Antibody variants against a D-alanine ligase subunit

The target is D-alanine--poly(phosphoribitol) ligase subunit 2 from Bacillota.

Target sequence: MNTKEKIKGFLSKFIKITEINDTDNIFEKGLVNSLFAMNLVNFIETEFDISIDNMELDLDNFKDINSIVALVEKKLAMEETV

Starting antibody Fv, with heavy chain (HC) and light chain (LC) each numbered sequentially: VH: QVQLVQSGAEVKKPGSSVKVSCKASGYTFTDYFIEWVRQAPGQGLEWMGIIDPYSGKTDYNQRFKGRVTITADESTSTAYMELSSLRSEDTAVYYCARSGYYRTDPFDLWGQGTLVTVSS VL: DIVMTQTPLSLSVTPGQPASISCRSSQSLVDDLGNTVLHWYLQKPGQSPQLLIYEVSKRASGVPDRFSGSGSGTDFTLKISRVEAEDVGVYYCMQGLELPYTFGQGTKLEIK

Predicted starting complex, target first:
Amino acid sequence: MNTKEKIKGFLSKFIKITEINDTDNIFEKGLVNSLFAMNLVNFIETEFDISIDNMELDLDNFKDINSIVALVEKKLAMEETV
Amino acid sequence: QVQLVQSGAEVKKPGSSVKVSCKASGYTFTDYFIEWVRQAPGQGLEWMGIIDPYSGKTDYNQRFKGRVTITADESTSTAYMELSSLRSEDTAVYYCARSGYYRTDPFDLWGQGTLVTVSS
Amino acid sequence: DIVMTQTPLSLSVTPGQPASISCRSSQSLVDDLGNTVLHWYLQKPGQSPQLLIYEVSKRASGVPDRFSGSGSGTDFTLKISRVEAEDVGVYYCMQGLELPYTFGQGTKLEIK
């Protein structure tokens, strides 16, 4: 499964109807609260074997599914070149 | 005040359709799901379906799929449930209820119920 | 579908005495994070249902502490430590783990 499919798969386990647009702001919609955000970050770090630091935990990176996917793919590309 | 107000009682003939409305007030309509539950006279509760008013996406109890259509209108903060091809066993009180987005969230607010009577 | 079985179906209680209602599910109600998706509703005579207890043991806002819930996996109990006249009605357990959501048959509580 690609990065987007894995993230949507995780969300579907915890949110009733999980069909949200990839560009919808999930914090403004109220789908993600601070406790759920920690579970989402833990899932991402474990699933993709990457580390997300505190500077990367911001609304620009987590505002929607496309932004989260872009962050993850950026982190994966960086780890391959080190 | 936070409430769900449903449309009034209806008397229908077999084979017709009914559309029950559920108007939300006192909270942000698109932040919660709307669930539909029915209760036949003297019987228990039966879940019918759910809508996300934000996206319009629905899921239905398979027992009603094909006869039930759930919709929502953001501009009026109103959800609707339409049941078609009515039979006498569809006589029931129909409730709307609010629930949160998480699978662990209960039905925390209920409408007053709408009696639908199907008789020939 | 997950079958929810309540016992007893009817219960007559002297005011001030305790009451206990059992609910069993046909399969575990525990999700992947360890949460148990079992709720209790009360339908007072002539009224719509109202949330009483959620996630097994959490009381809804405004619910007196004489109501408590317990249980795990497939076996759950609602207890009322001292029944009052306002507690009359039908109690339903509900699972919210899997679609379709399903309710127990209901337990009618009466004062006698």
């Amino acid at each position: 499964m690609n990065t987007k499919e894995k993230i949507k798969g995780f969300l579907s386990k915890f949110i009733k109807i999980t069909e949200i647009n990839d560009t919808d702001n999930i914090f403004e919609k109220g789908l993600v609260n601070s406790l759920f955000a920690m579970n989402l970050v833990n899932f991402i770090e474990t699933e993709f074997d990457i580390s997300i630091d505190n500077m990367e935990l911001d609304l620009d990176n987590f505002k929607d599914i496309n932004s989260i996917v872009a962050l993850v793919e950026k982190k994966l590309a960086m780890e391959e070149t080190v | 005040q936070v409430q769900l107000v449903q449309s009034g009682a209806e008397v229908k003939k077999p084979g017709s359709s009914v559309k029950v409305s559920c108007k939300a007030s006192g909270y942000t309509f698109t932040d919660y799901f709307i669930e539909w539950v029915r209760q036949a006279p003297g019987q228990g509760l039966e879940w019918m379906g759910i809508i996300d008013p934000y996206s319009g996406k629905t899921d239905y109890n398979q027992r009603f799929k094909g006869r039930v259509t759930i919709t929502a209108d953001e501009s009026t903060s109103t959800a609707y449930m339409e049941l078609s091809s009515l039979r006498s066993e569809d006589t029931a009180v129909y409730y709307c209820a609010r629930s949160g987005y998480y699978r662990t969230d209960p039905f925390d607010l209920w409408g007053q119920g709408t009696l639908v009577t199907v008789s020939s | 579908d997950i079958v929810m079985t309540q016992t007893p179906l009817s219960l007559s209680v002297t005011p001030g005495q305790p009451a206990s209602i059992s609910c069993r599910s046909s399969q575990s109600l525990v999700d992947d994070l360890g949460n148990t998706v079992l709720h209790w509703y009360l339908q007072k005579p002539g009224q719509s249902p109202q949330l009483l207890i959620y996630e097994v043991s959490k009381r809804a806002s405004g619910v007196p502490d004489r109501f408590s819930g317990s249980g795990s996996g497939t076996d759950f109990t609602l207890k009322i430590s001292r029944v009052e006249a306002e507690d009359v009605g039908v109690y339903y357990c509900m699972q919210g783990l899997e679609l379709p959501y399903t309710f127990g048959q209901g337990t009618k509580l009466e004062i006698k």

All structures and binding outcomes here are computational predictions, and none has been measured.

Trial 1 makes HC Y102R in the CDR-H3 loop, and computed binding goes down relative to the starting design. HC Tyr102 rests against target Phe14, Ile15 and Phe36 and hydrogen-bonds to the backbone of target Leu31. The arginine variant cannot be placed reliably, perhaps because in this background a flexible, charged side chain substitutes poorly for the ring.

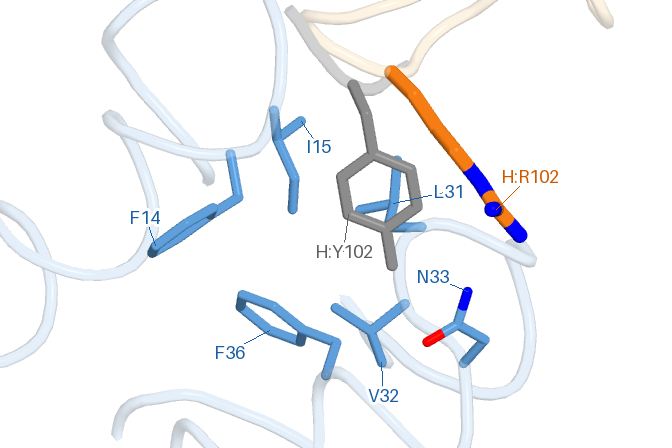
HC Y102R near target Phe14, Leu31 and Phe36, with the old side chain gray, the new one orange and target residues blue. Throughout, dashed lines are the polar contacts of just the one model drawn; the text follows the consensus of the predictions, so the two can differ.

Trial 2 tries HC Y102F, which leaves computed binding about the same. Removing the hydroxyl removes the hydrogen bond, and the ring keeps only target Phe36. New contacts elsewhere may compensate: HC Arg103 meets target Lys13, and LC Leu33 meets target Asn39. The starting design remains the current lead.

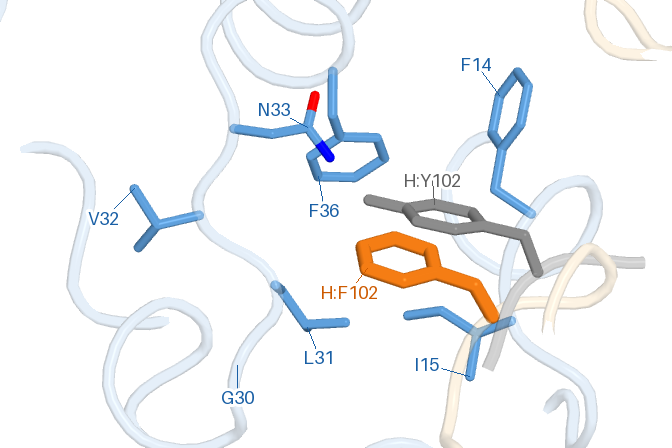
HC Y102F with target Phe14, Ile15, Leu31 and Phe36.

Trial 3 pairs HC Y102F with HC R103P, and computed binding falls. HC Arg103 hydrogen-bonds to the backbone of target Ser12 and pairs its own backbone with that of target Phe14. The variant has no dependable placement. Since phenylalanine alone is tolerated, suspicion falls on proline, which restricts the backbone and has no amide hydrogen to donate.

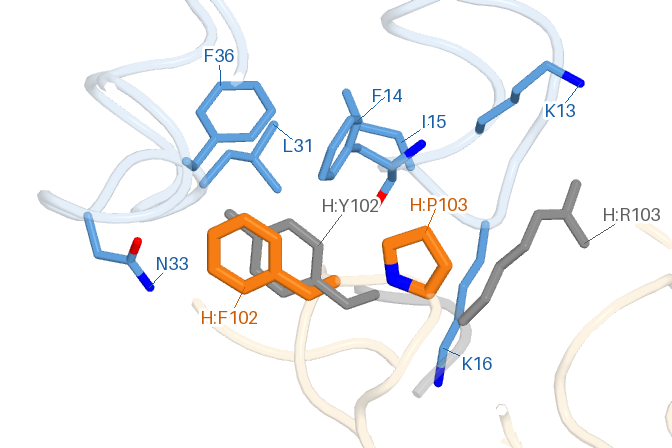
HC Y102F and R103P with target Lys13, Phe14 and Phe36.

With HC S99W in trial 4, computed binding goes down. The small HC Ser99 in CDR-H3 hydrogen-bonds to target Lys16. Tryptophan lacks that hydroxyl and probably crowds the lysine, although the modelled complex is too uncertain to show this.

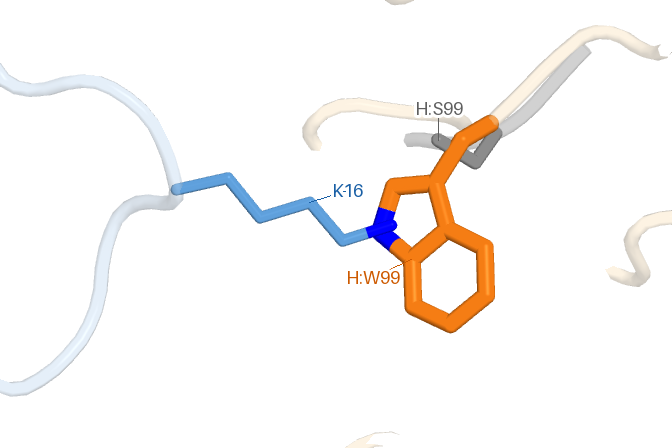
HC S99W near target Lys16, with the variant laid onto the earlier design's pose.

Trial 5 introduces HC F33Q in CDR-H1, and computed binding holds roughly steady. The phenylalanine lies against target Lys16 and Ile17, whereas glutamine only grazes them. The ring therefore seems dispensable, but the mutation is not kept.

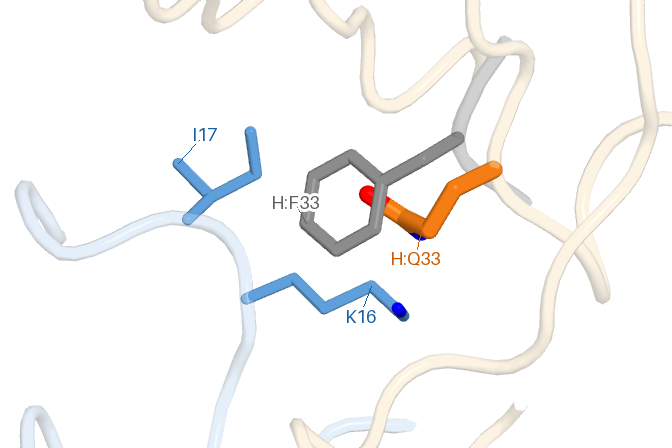
HC F33Q beside target Lys16 and Ile17.

In trial 6, LC D32Y lowers computed binding. LC Asp32 in CDR-L1 has only marginal contact with target Lys13, and the tyrosine variant finds no convincing position. Opposite charges attract without close packing, so the aspartate may contribute more than its contact suggests.

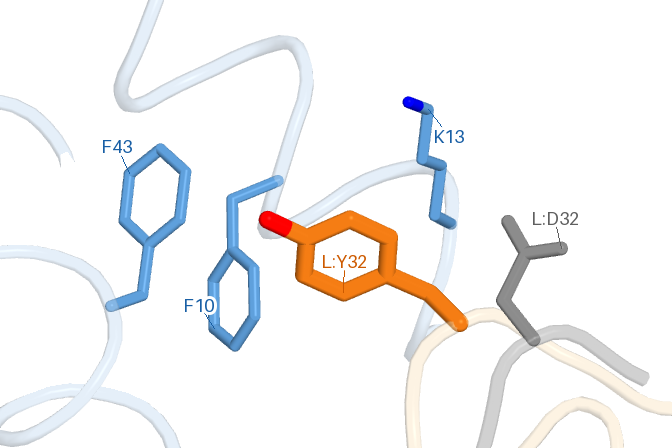
LC D32Y with target Phe10, Lys13 and Phe43.

Trial 7 tests LC D32W, and computed binding again goes down. The aspartate near target Lys13 is lost, and the indole's contacts cannot be read with confidence. Both aromatic replacements suggest a preference for small size, negative charge or both.

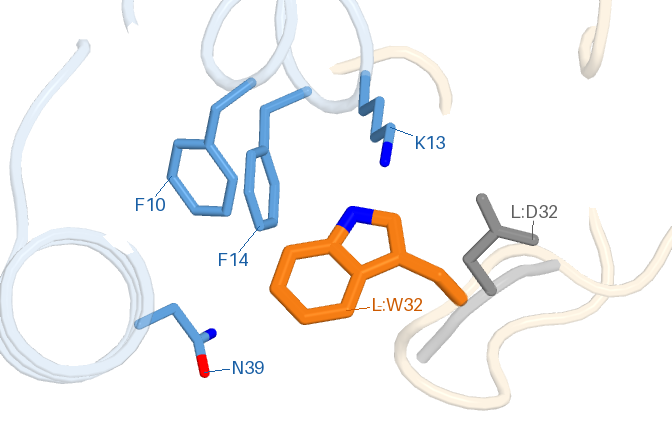
LC D32W with target Phe10, Lys13, Phe14 and Asn39.

HC S55Y, in CDR-H2, reduces computed binding in trial 8. The serine has no consistent contact with the target, and the variant yields no trustworthy complex. The contacts do not explain this loss.

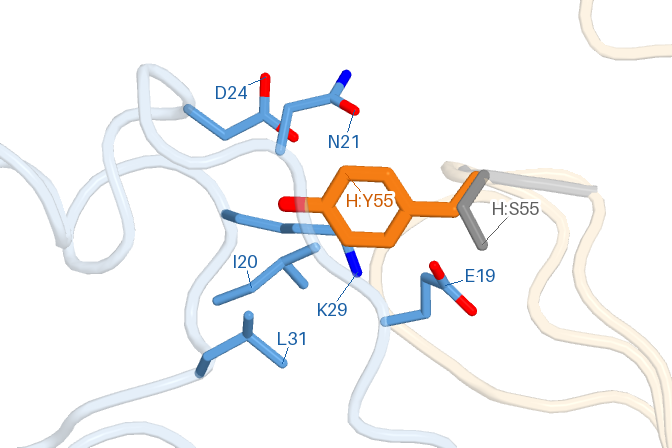
HC S55Y, laid onto the earlier design's pose, with target Glu19, Asp24 and Lys29.

Trial 9 combines HC F33L and HC Y102R, and computed binding goes up. HC Leu33 keeps target Lys16 but lets go of Ile17, while HC Arg102 trades the tyrosine's contacts for packing against target Leu31. The antibody shifts on the target: HC Asp52 now touches target Ile17 and hydrogen-bonds to Thr18, HC Tyr101 reaches that same threonine, and HC Tyr54 leaves target Lys29.

Arginine alone lowers computed binding in trial 1, so its effect depends on HC position 33. The smaller leucine may permit an orientation that suits it, though leucine is never tested alone. The double mutant becomes the current lead.

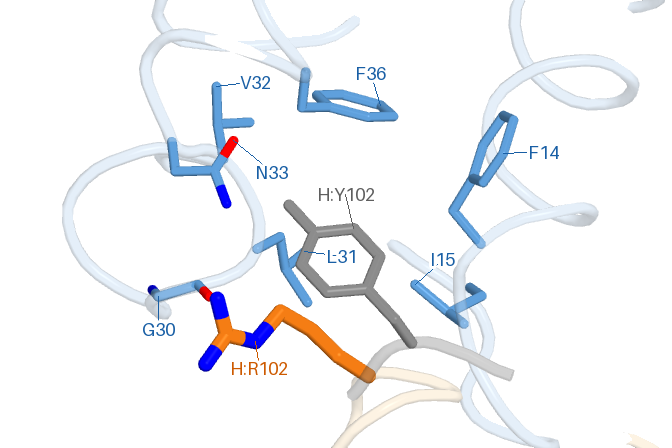
HC Y102R with target Phe14, Gly30, Leu31 and Phe36.

Trial 10 adds HC Y101V in CDR-H3, and computed binding rises. Valine preserves the backbone hydrogen bond with target Lys16 and the packing against target Thr18 and Leu31, so the contacts offer no clear cause. One possibility is that a beta-branched residue favors the extended backbone used in this pairing. The mutation is carried forward.

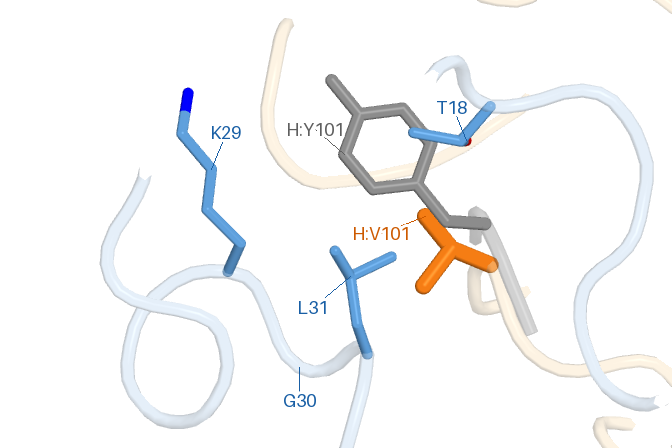
HC Y101V with target Thr18, Lys29, Gly30 and Leu31.

Under LC Y101F in trial 11, computed binding is essentially unchanged. This CDR-L3 tyrosine only brushes target Lys16, while phenylalanine settles against it, and HC Arg103 gains packing with target Ile15 and Lys16. Extra contacts need not bring a predicted benefit, and the current lead stands.

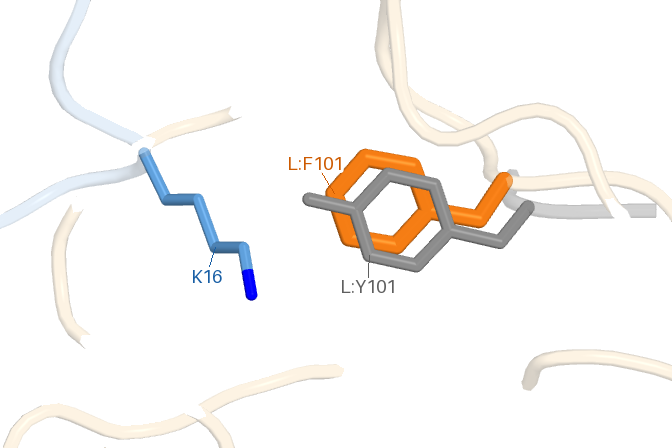
LC Y101F beside target Lys16.

Trial 12 makes HC I51F and HC K57D in CDR-H2, and computed binding drops. HC position 51 skims target Ile17 with either residue. HC Lys57 lightly touches target Ile17 and Glu19; the aspartate hydrogen-bonds to that glutamate's backbone but brings like charges together.

HC Asp52 gains packing with target Thr18 and HC Tyr54 engages target Asp24, but HC Val101 loses target Thr18, and LC Asp31 and Asp32 lose target Phe14. Repulsion is a plausible cause, though neither mutation is isolated.

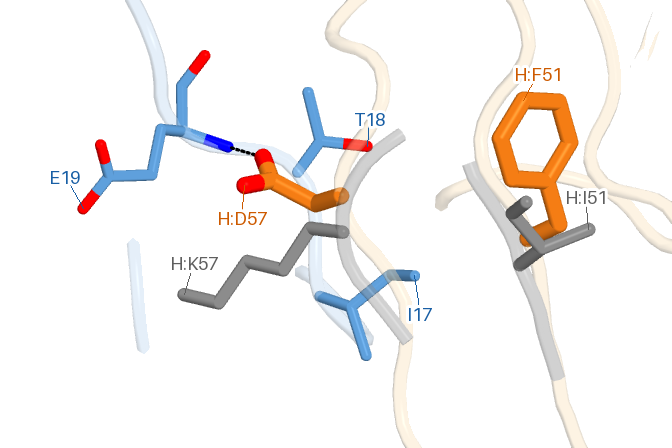
HC I51F and K57D with target Ile17, Thr18 and Glu19.

In trial 13, HC D52L sends computed binding down sharply. HC Asp52 in CDR-H2 sits against target Ile17 and hydrogen-bonds to target Thr18. Leucine has a similar branched shape, but its side chain cannot form that bond, and no reliable complex emerges. The polar tip probably matters here.

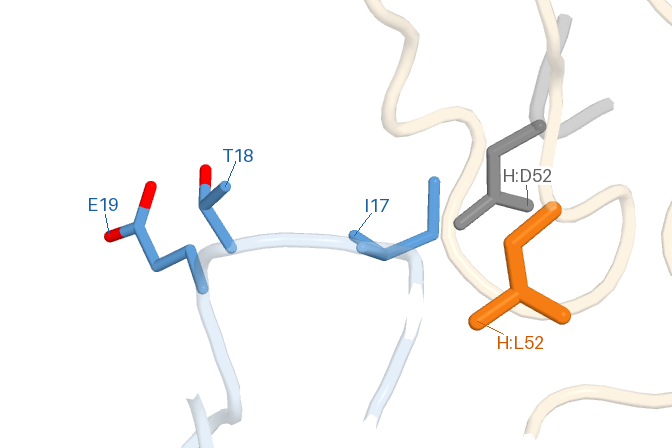
HC D52L with target Ile17, Thr18 and Glu19.

Trial 14 joins HC R103L to LC Y101F, and computed binding increases. HC Leu103 gives up the arginine's hydrogen bond to the backbone of target Lys13, keeps the backbone pairing and packing with target Phe14, and extends over Ile15 and Lys16. LC Phe101 closes in on that lysine, whose hydrocarbon stem suits nonpolar neighbors. HC Val101 also reaches target Gly30, and HC Arg102 hydrogen-bonds to the backbone of target Leu31.

Because LC Y101F alone is neutral, the gain likely comes from the leucine or from the combination. Both mutations enter the current lead.

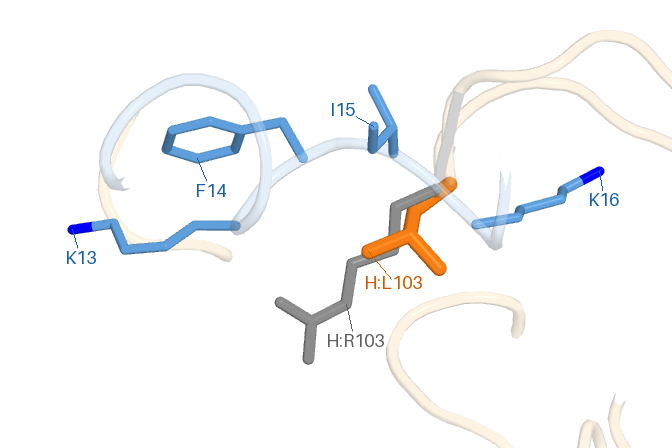
HC R103L with target Lys13, Phe14, Ile15 and Lys16.

HC R102L is trial 15, and computed binding goes down. The arginine contacts target Phe36 and hydrogen-bonds to the backbone of target Leu31. Leucine touches both residues but loses the bond, which suggests that a donor is useful in this background, even though trial 2 tolerates its removal.

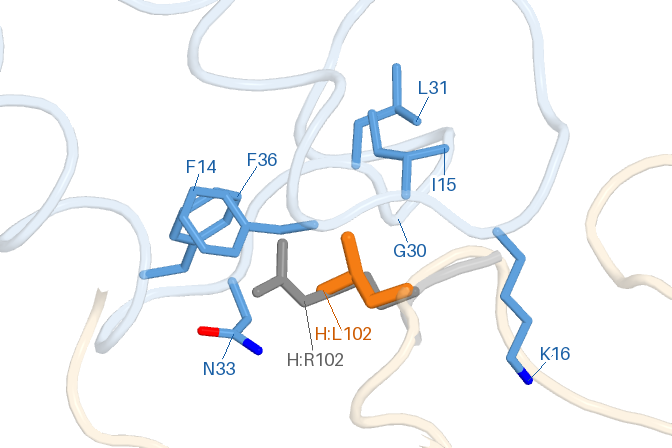
HC R102L with target Gly30, Leu31, Asn33 and Phe36.

Trial 16 brings HC S55R and HC T58F into CDR-H2, and computed binding declines. Where the serine just reaches target Glu19, arginine hydrogen-bonds to the backbones of target Ile17 and Glu19 and forms a salt bridge with target Asp24. HC Lys57 gains a salt bridge to target Glu19, while HC position 58 stays at the fringe of target Ile17.

However, HC Asp52 loses target Ile17 and Thr18, and HC Val101 also loses that threonine. These losses may outweigh the new polar contacts, although the two mutations' effects cannot be separated.

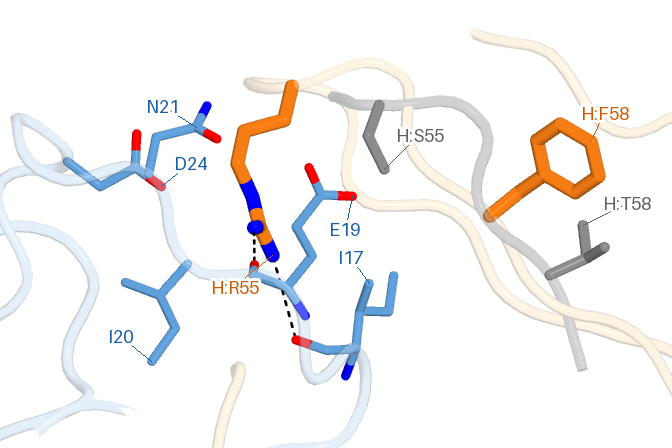
HC S55R and T58F with target Ile17, Glu19 and Asp24.

Trial 17 applies HC S99W to the current lead, and computed binding falls steeply. As in trial 4, the serine's hydrogen bond to target Lys16 is removed and the variant cannot be positioned with confidence. This site appears to need a small polar residue in both backgrounds.

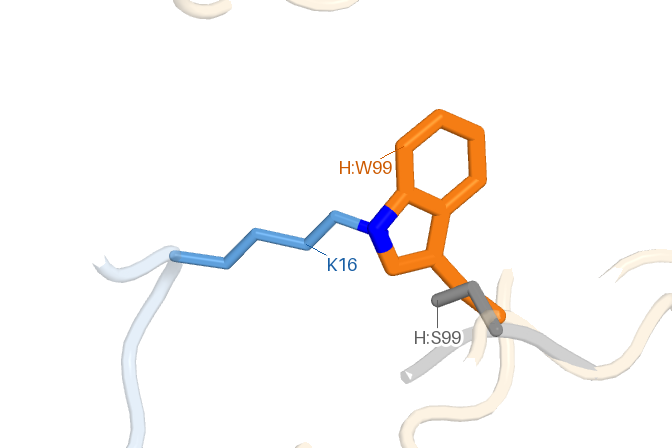
HC S99W and target Lys16, with the variant overlaid on the earlier design's pose.

Trial 18 makes LC L33V in CDR-L1, and computed binding goes up. Both side chains nestle against target Phe10, Phe14, Phe36 and Asn39, so the contacts do not account for the gain. The shorter, less flexible valine may fit this largely aromatic patch more easily. The mutation is kept.

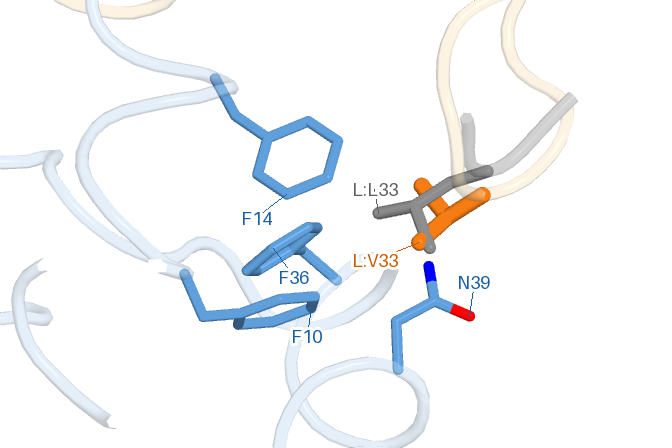
LC L33V with target Phe10, Phe14, Phe36 and Asn39.

The best design overall carries HC F33L, Y101V, Y102R and R103L with LC L33V and Y101F. Its computed binding is far above that of the start, and its interface is predicted with confidence.

Final sequence: VH: QVQLVQSGAEVKKPGSSVKVSCKASGYTFTDYLIEWVRQAPGQGLEWMGIIDPYSGKTDYNQRFKGRVTITADESTSTAYMELSSLRSEDTAVYYCARSGVRLTDPFDLWGQGTLVTVSS VL: DIVMTQTPLSLSVTPGQPASISCRSSQSLVDDVGNTVLHWYLQKPGQSPQLLIYEVSKRASGVPDRFSGSGSGTDFTLKISRVEAEDVGVYYCMQGLELPFTFGQGTKLEIK

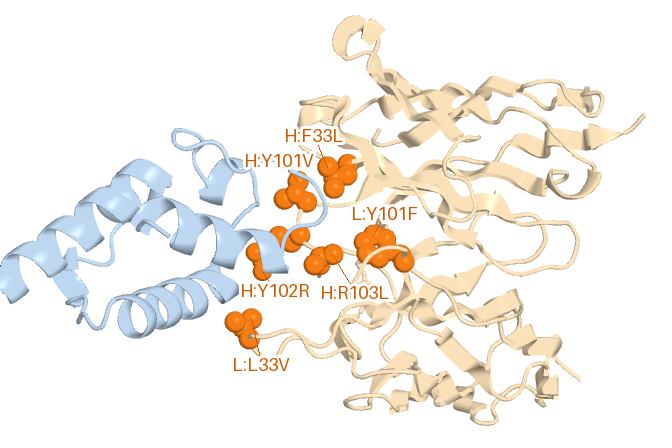
The whole final complex, with the target pale blue, the binder pale orange and side chains that differ from the start as orange spheres.

The predictions favor a binder that surrounds target Lys16. HC Glu35 supplies a salt bridge, the small HC Ser99 and the backbones of HC Gly100 and Asp105 supply hydrogen bonds, and HC Leu33, HC Ile50 and LC Phe101 provide nonpolar walls. Aliphatic residues are favored at HC positions 101 and 103, whose backbones pair with target Lys16 and Phe14.

Around this center, the models favor aspartate at HC position 52 to hydrogen-bond with target Thr18 and, given HC Leu33, arginine at HC position 102 to reach the backbone of target Leu31. A compact hydrophobic residue at LC position 33 suits the target's phenylalanine cluster, while LC Asp32 complements target Lys13.

The predictions argue against large aromatics at HC position 99 or LC position 32, proline at HC position 103, and leucine at HC positions 52 or 102. Variants with a larger residue at HC position 55 or an acid beside target Glu19 also fare worse, though the causes are less certain. New contacts at the edge appear to be a poor trade when they cost the hold on target Thr18.